The target is a DUF11 domain-containing protein from Halobacteria.

Target sequence: MVANETPLVFSHEYATQATYSGTRIVVDVTAENDGLESITPEVPVPQVVCTFLDKDGETLHQSGLKLKKSIAAGETITLEFTLAVDVDDVTRYELRSEWVEE

Starting minibinder sequence: MRRLPFYLREIIIMDDNNVIVIAYSRRTGRELAEFIFMLEGRGRRRVDSSTIARRATRRLLRRLQ

The two are predicted to dock like this:
């Protein structure tokens, strides 16, 4: 596990949803650029990662979203992560941000 | 002054509405501390990561004095 490497700060909430195809977990994220400069979507690219874990802390699924546009200082964006597999086994989740090289 | 000697890992415990924050040494990768915070407020399941990180950081820095 690595540190949250970007100046993004999160506010997030989770819910379970019943759909026609079954139950899913939704994590809605508001990310704010708490830095003094724009975050640009050029290498290294900022990515937000959501990890879904079981009761023992083992990773069940992991999803990353690479940011595709610039985020000005103080600007917020919204992201959404969903999981529709192994839902009954998921009890925990974790968000982080990182710089990736592509 | 910008880089603290530790990093934090925030894990949301959905069943209990708790947040676990684990601090690790940047130098060794070893766990330094673990803090548990109850999620509060009207917004059920809402987490403000910056607030939680500040609280955990304050507790840890106090121990290091």
């Amino acid at each position: 596990m690595v540190a949250n490497e970007t100046p993004l700060v999160f506010s997030h909430e989770y819910a379970t949803q019943a759909t026609y195809s079954g139950t899913r977990i939704v994590v809605d994220v508001t990310a704010e650029n708490d830095g003094l400069e724009s975050i640009t979507p050029e290498v290294p690219v900022p990515q937000v990662v959501c990890t879904f874990l079981d009761k023992d802390g083992e990773t069940l699924h992991q999803s990353g979203l690479k940011l595709k546009k610039s985020i000005a200082a103080g600007e917020t964006i919204t992201l959404e992560f969903t999981l529709a597999v192994d839902v009954d086994d998921v009890t925990r989740y974790e968000l982080r941000s990182e710089w990736v090289e592509e | 002054m910008r880089r603290l000697p530790f990093y934090l890992r925030e894990i949301i415990i959905m069943d209990d509405n708790n947040v676990i924050v684990i601090a690790y040494s940047r130098r060794t990768g070893r766990e330094l501390a673990e803090f548990i915070f109850m999620l509060e407020g009207r917004g059920r399941r809402r987490v403000d990561s910056s607030t939680i990180a500040r609280r955990a950081t304050r507790r840890l820095l106090r121990r290091l004095q």

Every structure and outcome here reflects a model's prediction of the interface, not a laboratory measurement.

The first candidate changes binder Glu10 to Gln and Asp48 to Ile. Glu10, on the first strand, hydrogen-bonds to target His12, while the loop residue Asp48 only grazes target Phe10 and Ser11. The candidate ranks worse than the starting design, which remains the incumbent. The model cannot place it reliably. An amide may be a poorer partner for His12 than a carboxylate, but either mutation could be responsible.

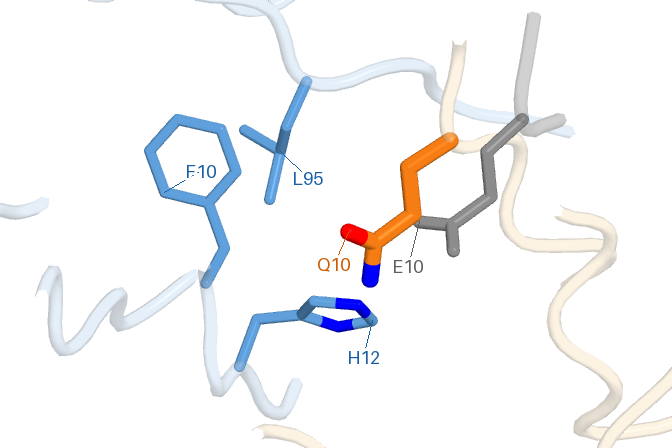
Binder Glu10 to Gln near target Phe10, His12 and Leu95, with the old side chain gray, the new one orange and target residues blue. Dashes in these pictures mark polar contacts in a single prediction; the text goes by what most predictions agree on, which may be fewer bonds.

The second candidate combines binder Met14 to Leu with Asp48 to Leu. Met14, in the loop after the first strand, lies against target Tyr14, Ile25, Thr91, Arg92 and Tyr93, and its backbone hydrogen-bonds to Tyr14 and Thr91. Asp48 makes little contact. The result is a predicted loss, with no dependable pose. Branched leucine may fit this patch less well than flexible methionine, although the loss of Asp48, shared with the previous candidate, could also matter.

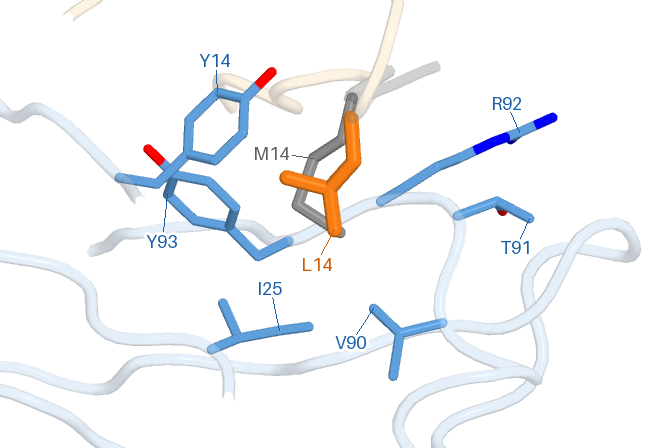
Binder Met14 to Leu among target Tyr14, Ile25, Thr91, Arg92 and Tyr93.

Binder Glu10 to Tyr, tested alone, replaces the hydrogen-bond partner of target His12 with an aromatic residue. Computed binding goes down. The pose is too uncertain to assign new contacts, but the cost belongs to this position, probably through the missing carboxylate or the added bulk.

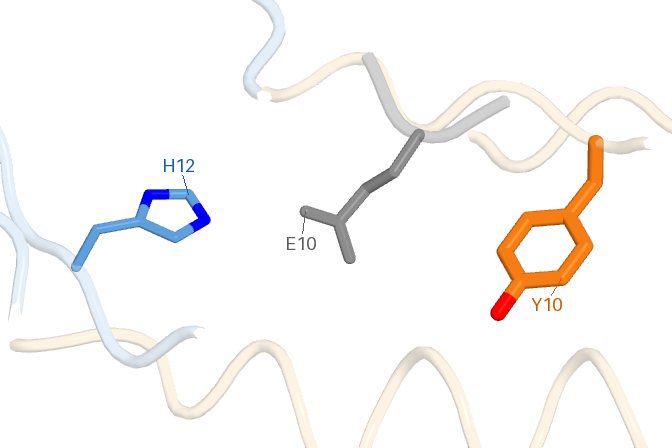
Binder Glu10 to Tyr beside target His12, with the variant overlaid on the earlier design's pose.

Further along the same strand, binder Ile12 is changed to Lys. The isoleucine rests against target His12, Tyr14 and Tyr93, and pairs with Tyr93 backbone to backbone. This mutation brings a large predicted gain, and the candidate becomes the incumbent. Lys12 keeps the pairing and packing with Tyr93 but no longer rests on His12 or Tyr14. Elsewhere, binder Tyr7 gains contact with target Met1, binder Ile13 loses its packing against target Arg92, and the backbone hydrogen bond to target Tyr14 passes from binder Met14 to Asp15. These shifts do not readily explain so large an effect. A flexible, positive side chain may suit this acidic target, although Lys12 forms no salt bridge with it.

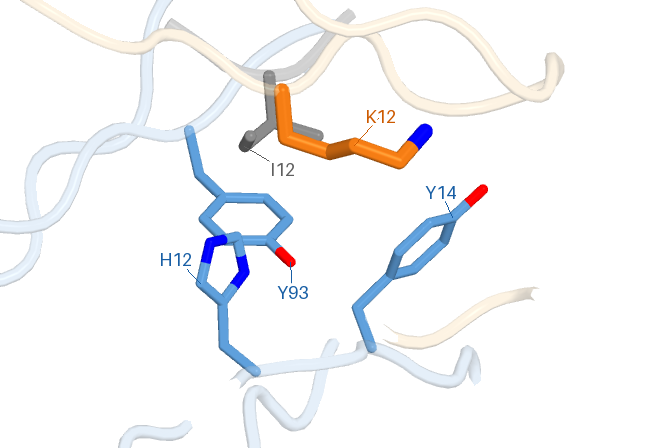
Binder Ile12 to Lys with target His12, Tyr14 and Tyr93.

In the loop before the binder's helix, Arg46 to Asn is paired with Val47 to His. Arg46 forms a salt bridge with target Glu13, hydrogen-bonds to Ser11 and Thr30, and lies along Ser11 to Glu13. Val47 contacts target His12 and makes backbone hydrogen bonds to Ser11 and His12. By the model, this candidate is far less likely to bind than the incumbent, and no reliable pose emerges. Short, neutral asparagine probably cannot reproduce the arginine's network, and histidine may disturb the neighboring backbone pairing.

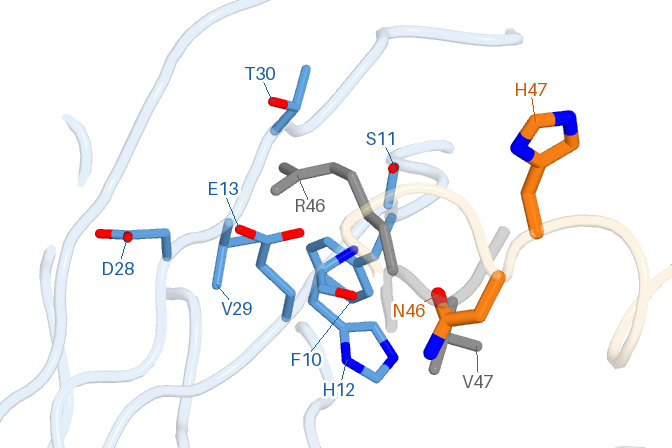
Binder Arg46 to Asn and Val47 to His, overlaid on the earlier design's pose, near target Ser11, His12, Glu13 and Thr30.

Another candidate carries binder Met14 to Asn and Ser49 to Ile. Met14 covers the patch around target Tyr14, Ile25 and Tyr93. Ser49, at the start of the helix, touches target Phe10 and hydrogen-bonds to its backbone through both main chain and hydroxyl. The pair ranks far worse, and its placement is uncertain. Asparagine plausibly gives up hydrophobic packing, while isoleucine lacks the hydroxyl, but their shares of the loss cannot be separated.

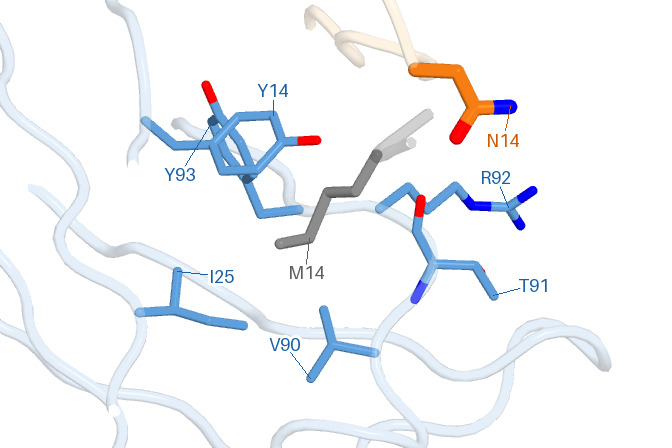
Binder Met14 to Asn among target Tyr14, Ile25, Val90, Thr91, Arg92 and Tyr93.

Next, binder Met1 to Gln accompanies Ser50 to Arg. The terminal methionine has no persistent target contact, and Ser50, in the helix, only brushes target Val9 and Phe10. The candidate outperforms the incumbent in silico, so both mutations are carried forward. Arg50 forms salt bridges with target Glu32 and Asp34, whereas Gln1 stays unengaged. Reaching this acidic patch is the likely benefit, although the arginine is not tested alone.

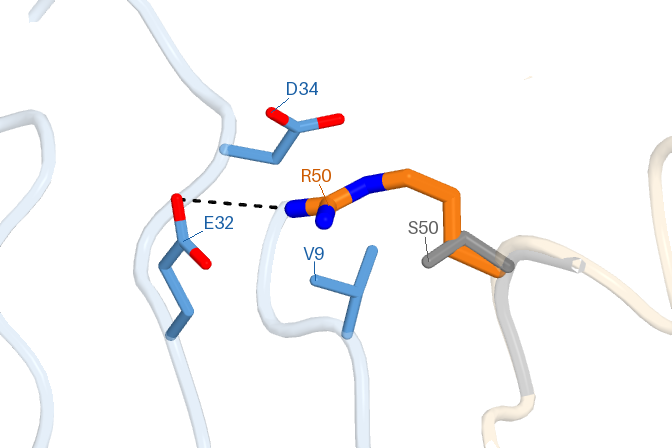
Binder Ser50 to Arg with target Val9, Glu32 and Asp34.

Binder Asp15 to Gly is then combined with Ser25 to Asp. In the incumbent, the loop residue Asp15 makes only marginal contact with target Tyr14, and Ser25, on the second strand, has no stable target partner. Computed binding goes up, making this candidate the new incumbent. The Gly15 backbone hydrogen-bonds to target Tyr14, while Asp25 remains outside the interface. Glycine may let the loop adopt a better geometry for that bond, though an indirect contribution from Asp25 is possible.

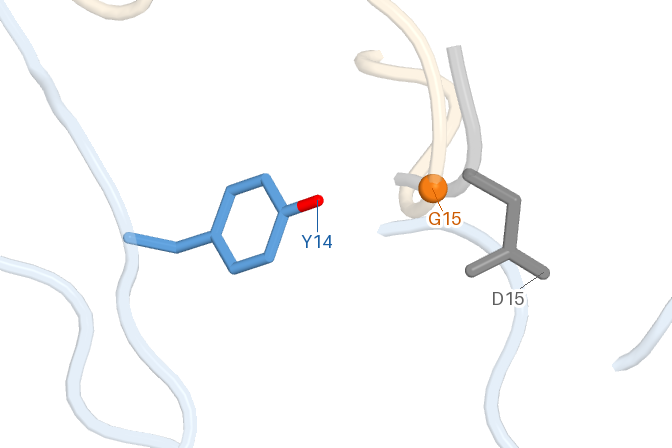
Binder Asp15 to Gly beside target Tyr14.

The following candidate changes binder Ile13 to Gln and Arg50 to Lys. Ile13, on the first strand, skims target Thr91 and Arg92. Arg50 lies against target Val9 and bridges to Glu32 and Asp34. The ranking is essentially unchanged, and the incumbent stays. Gln13 hydrogen-bonds to Arg92 and the Thr91 backbone, while Lys50 retains only the Asp34 salt bridge. Gains at one site may offset losses at the other, or both mutations may matter little.

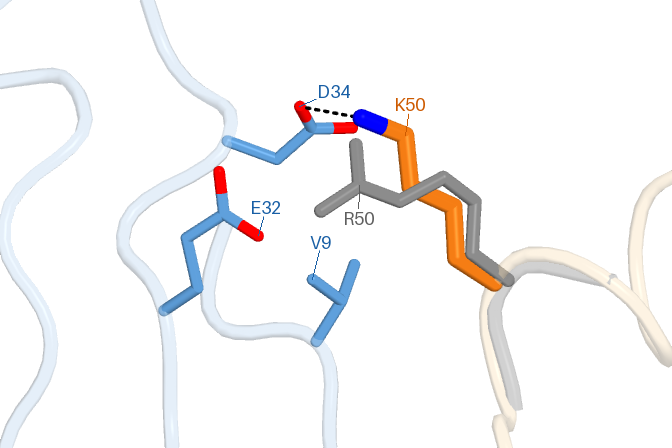
Binder Arg50 to Lys with target Val9, Glu32 and Asp34.

Binder Glu10 to Gly is tried with Asp16 to Phe. Glu10 still hydrogen-bonds to target His12, and the loop residue Asp16 makes no lasting contact. This candidate underperforms in silico. Gly10 loses the His12 bond and merely grazes target Tyr93 and Glu94, Phe16 finds no partner, and binder Tyr7 loses its hydrogen bond to the backbone of target Met1. Together with the glutamine and tyrosine variants, this suggests that position 10 prefers glutamate. Glycine may also loosen the strand.

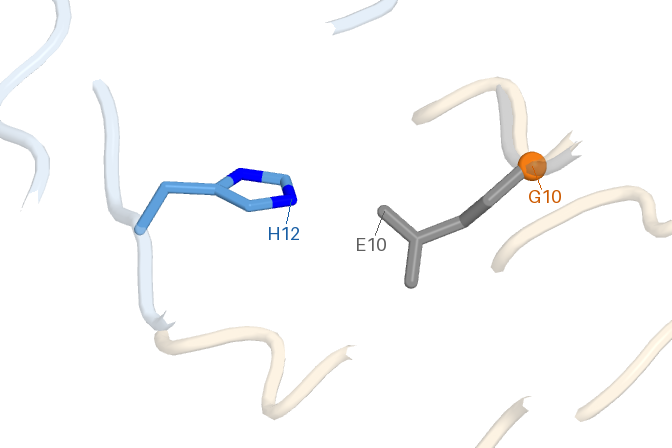
Binder Glu10 to Gly beside target His12.

Binder Arg9 to Tyr and Val47 to Trp come next. Arg9, on the first strand, lies against target Glu94 in a salt bridge, and Val47 both touches target His12 and pairs with its backbone. A large predicted loss follows, with no trustworthy arrangement of the complex. Tyrosine cannot supply the positive charge, and tryptophan may be too large for the valine's site. Either could contribute.

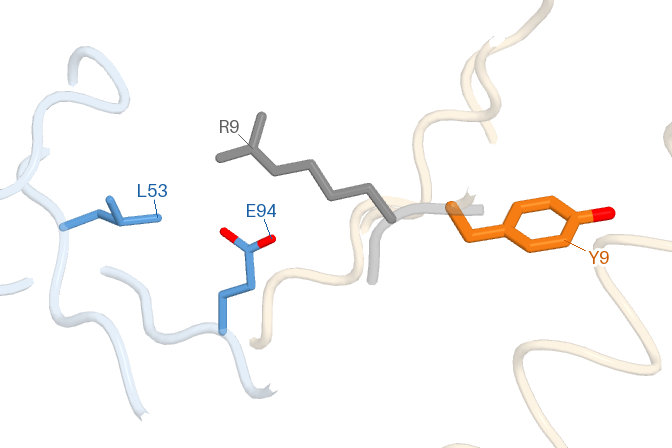
Binder Arg9 to Tyr near target Leu53 and Glu94, with the variant overlaid on the earlier design's pose.

Another pair comprises binder Lys12 to Ile and Met14 to Asn. Lys12 contacts target Tyr93 and pairs with its backbone. Met14 pairs with target Thr91 and covers the surface around Tyr14, Ile25 and Tyr93. Computed binding goes down sharply, and the model settles on no clear pose. Undoing the earlier lysine mutation probably accounts for some of this. Asn14 also appears in an earlier large loss, consistent with a need for a nonpolar side chain, but is not isolated in either case.

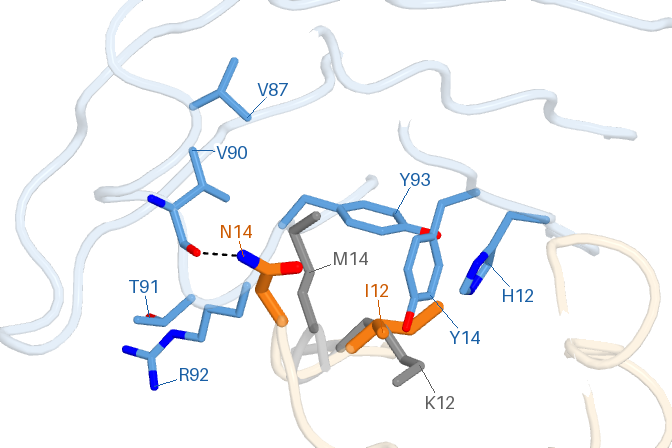
Binder Lys12 to Ile and Met14 to Asn near target His12, Tyr14, Thr91, Arg92 and Tyr93.

Within the first strand, binder Arg9 to Ser is combined with Lys12 to Thr. The old residues provide the salt bridge to target Glu94 and the pairing and packing with target Tyr93, respectively. The candidate is less likely to bind, by the model. Ser9 hydrogen-bonds to Glu94 and touches target Met1, and Thr12 preserves the Tyr93 contacts. Because those partners remain engaged, lost positive charge at either or both positions is a plausible cause.

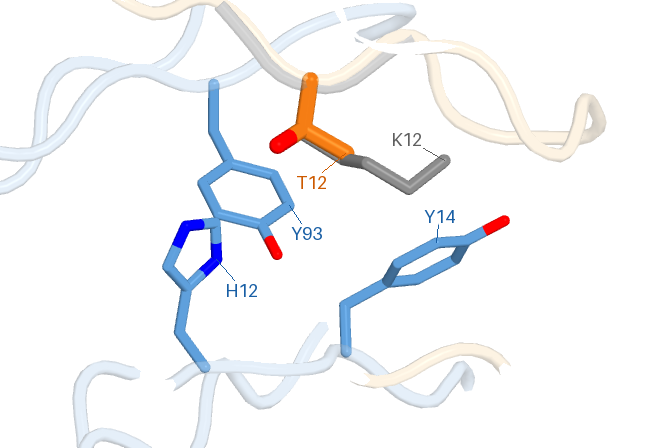
Binder Lys12 to Thr with target His12, Tyr14 and Tyr93.

Binder Tyr7 to Leu and Arg9 to Phe alter the same strand. Tyr7 leans on target Val2 and hydrogen-bonds to the backbone of target Met1, while Arg9 pairs with the charge of target Glu94. This candidate ranks far worse than the incumbent, and its contacts cannot be assigned with confidence. Neither new side chain can form the original polar interactions, which suggests that hydrophobic bulk is an inadequate substitute here.

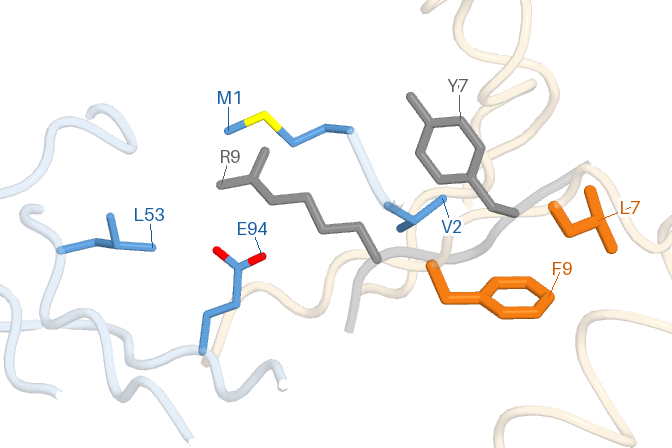
Binder Tyr7 to Leu and Arg9 to Phe, overlaid on the earlier design's pose, near target Met1, Val2, Leu53 and Glu94.

Around the start of the helix, binder Arg46 to Ser is joined by Ser49 to Tyr. Arg46 engages target Ser11, His12, Glu13 and Thr30, and Ser49 touches and hydrogen-bonds to target Phe10. The candidate underperforms by a wide margin in silico. Ser46 scarcely reaches the target, and Tyr49 keeps only the main-chain bond to Phe10. Binder Tyr7 also loses its bond to target Met1, and binder Arg50 its packing against target Val9. Backbone pairing alone thus appears insufficient here, although the two mutations' effects cannot be told apart.

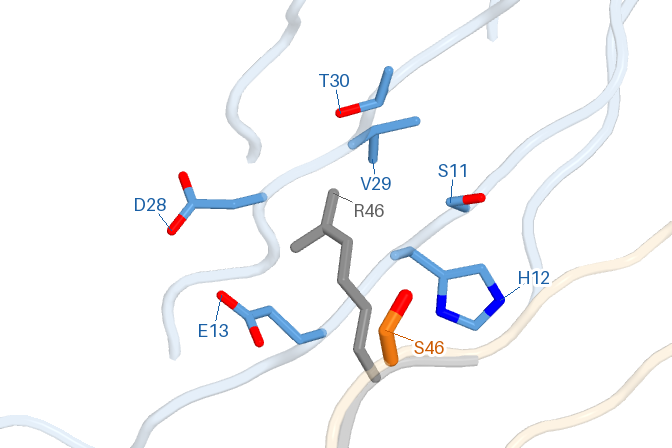
Binder Arg46 to Ser near target Ser11, His12, Glu13 and Thr30.

Binder Leu8 to Ala is tested alongside Ser49 to Thr. Leu8, on the first strand, has no consistent target contact, whereas Ser49 holds target Phe10 through packing and hydrogen bonds. The outcome is a predicted loss. Thr49 reproduces the serine's contacts and Ala8 lightly touches target Ala3, but binder Glu10 loses its bond to target His12. Contacts at the mutated sites do not explain the result. Alanine may weaken the binder's own fold, or threonine's methyl group may shift the fit.

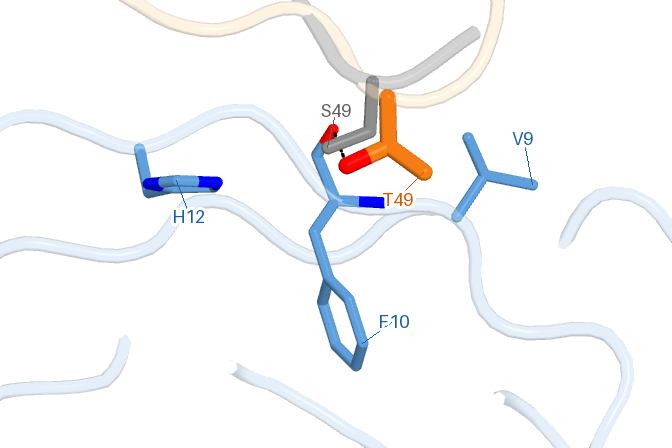
Binder Ser49 to Thr with target Val9, Phe10 and His12.

Binder Arg9 to Asn, on its own, replaces the residue that lies against target Glu94 and forms a salt bridge with it. The candidate ranks worse. Asn9 still hydrogen-bonds to Glu94, but the packing and charge pairing are gone. As with serine, a short neutral donor seems unable to match arginine at this position.

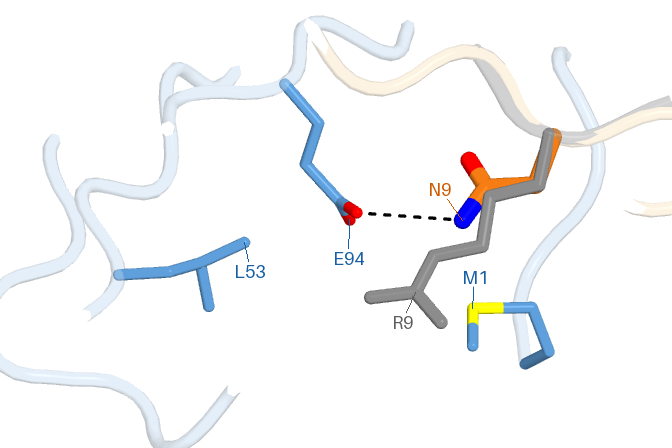
Binder Arg9 to Asn with target Met1, Leu53 and Glu94.

The best design overall is the remaining incumbent, which carries Met1 to Gln, Ile12 to Lys, Asp15 to Gly, Ser25 to Asp and Ser50 to Arg. It ranks far better than the starting design, and its interface is predicted with confidence.

Final minibinder sequence: QRRLPFYLREIKIMGDNNVIVIAYDRRTGRELAEFIFMLEGRGRRRVDSRTIARRATRRLLRRLQ

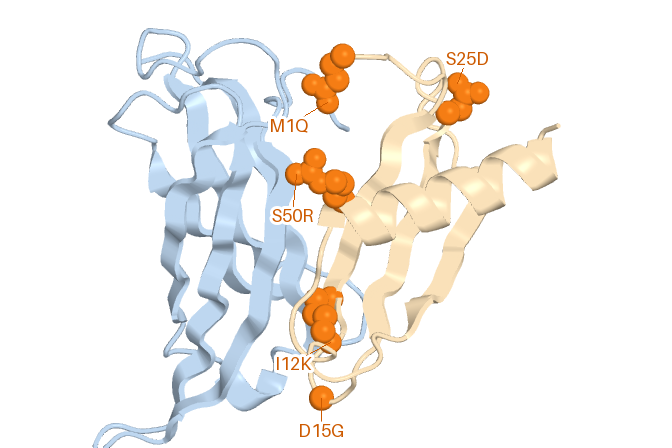
The whole final complex, with the target pale blue, the binder pale orange and side chains that differ from the start shown as orange spheres.

The predictions favor a binder that pairs its backbone with two stretches of the target and surrounds that pairing with complementary side chains. Binder positions 12 and 14 pair with target Tyr93 and Thr91, and positions 47 and 49 with target His12 and Phe10. Long, positive side chains are preferred opposite the nearby acids: Arg9 for target Glu94, Arg46 for target Glu13, and Arg50 for target Glu32 and Asp34, where lysine may also serve. Lysine in place of isoleucine at position 12 gives the clearest predicted gain, although its contacts leave the reason open.

Among the other binder positions, the predictions favor glutamate at 10 facing target His12. With less certainty, because the evidence comes from paired mutations, they favor tyrosine at 7 by the target's N terminus, methionine at 14 on the hydrophobic patch of target Tyr14, Ile25 and Tyr93, glycine at 15, compact valine at 47 and small, hydrogen-bonding serine at 49. They argue against neutralizing Arg9, Glu10, Lys12 or Arg46, making position 14 polar, or adding bulk at 47 and 49.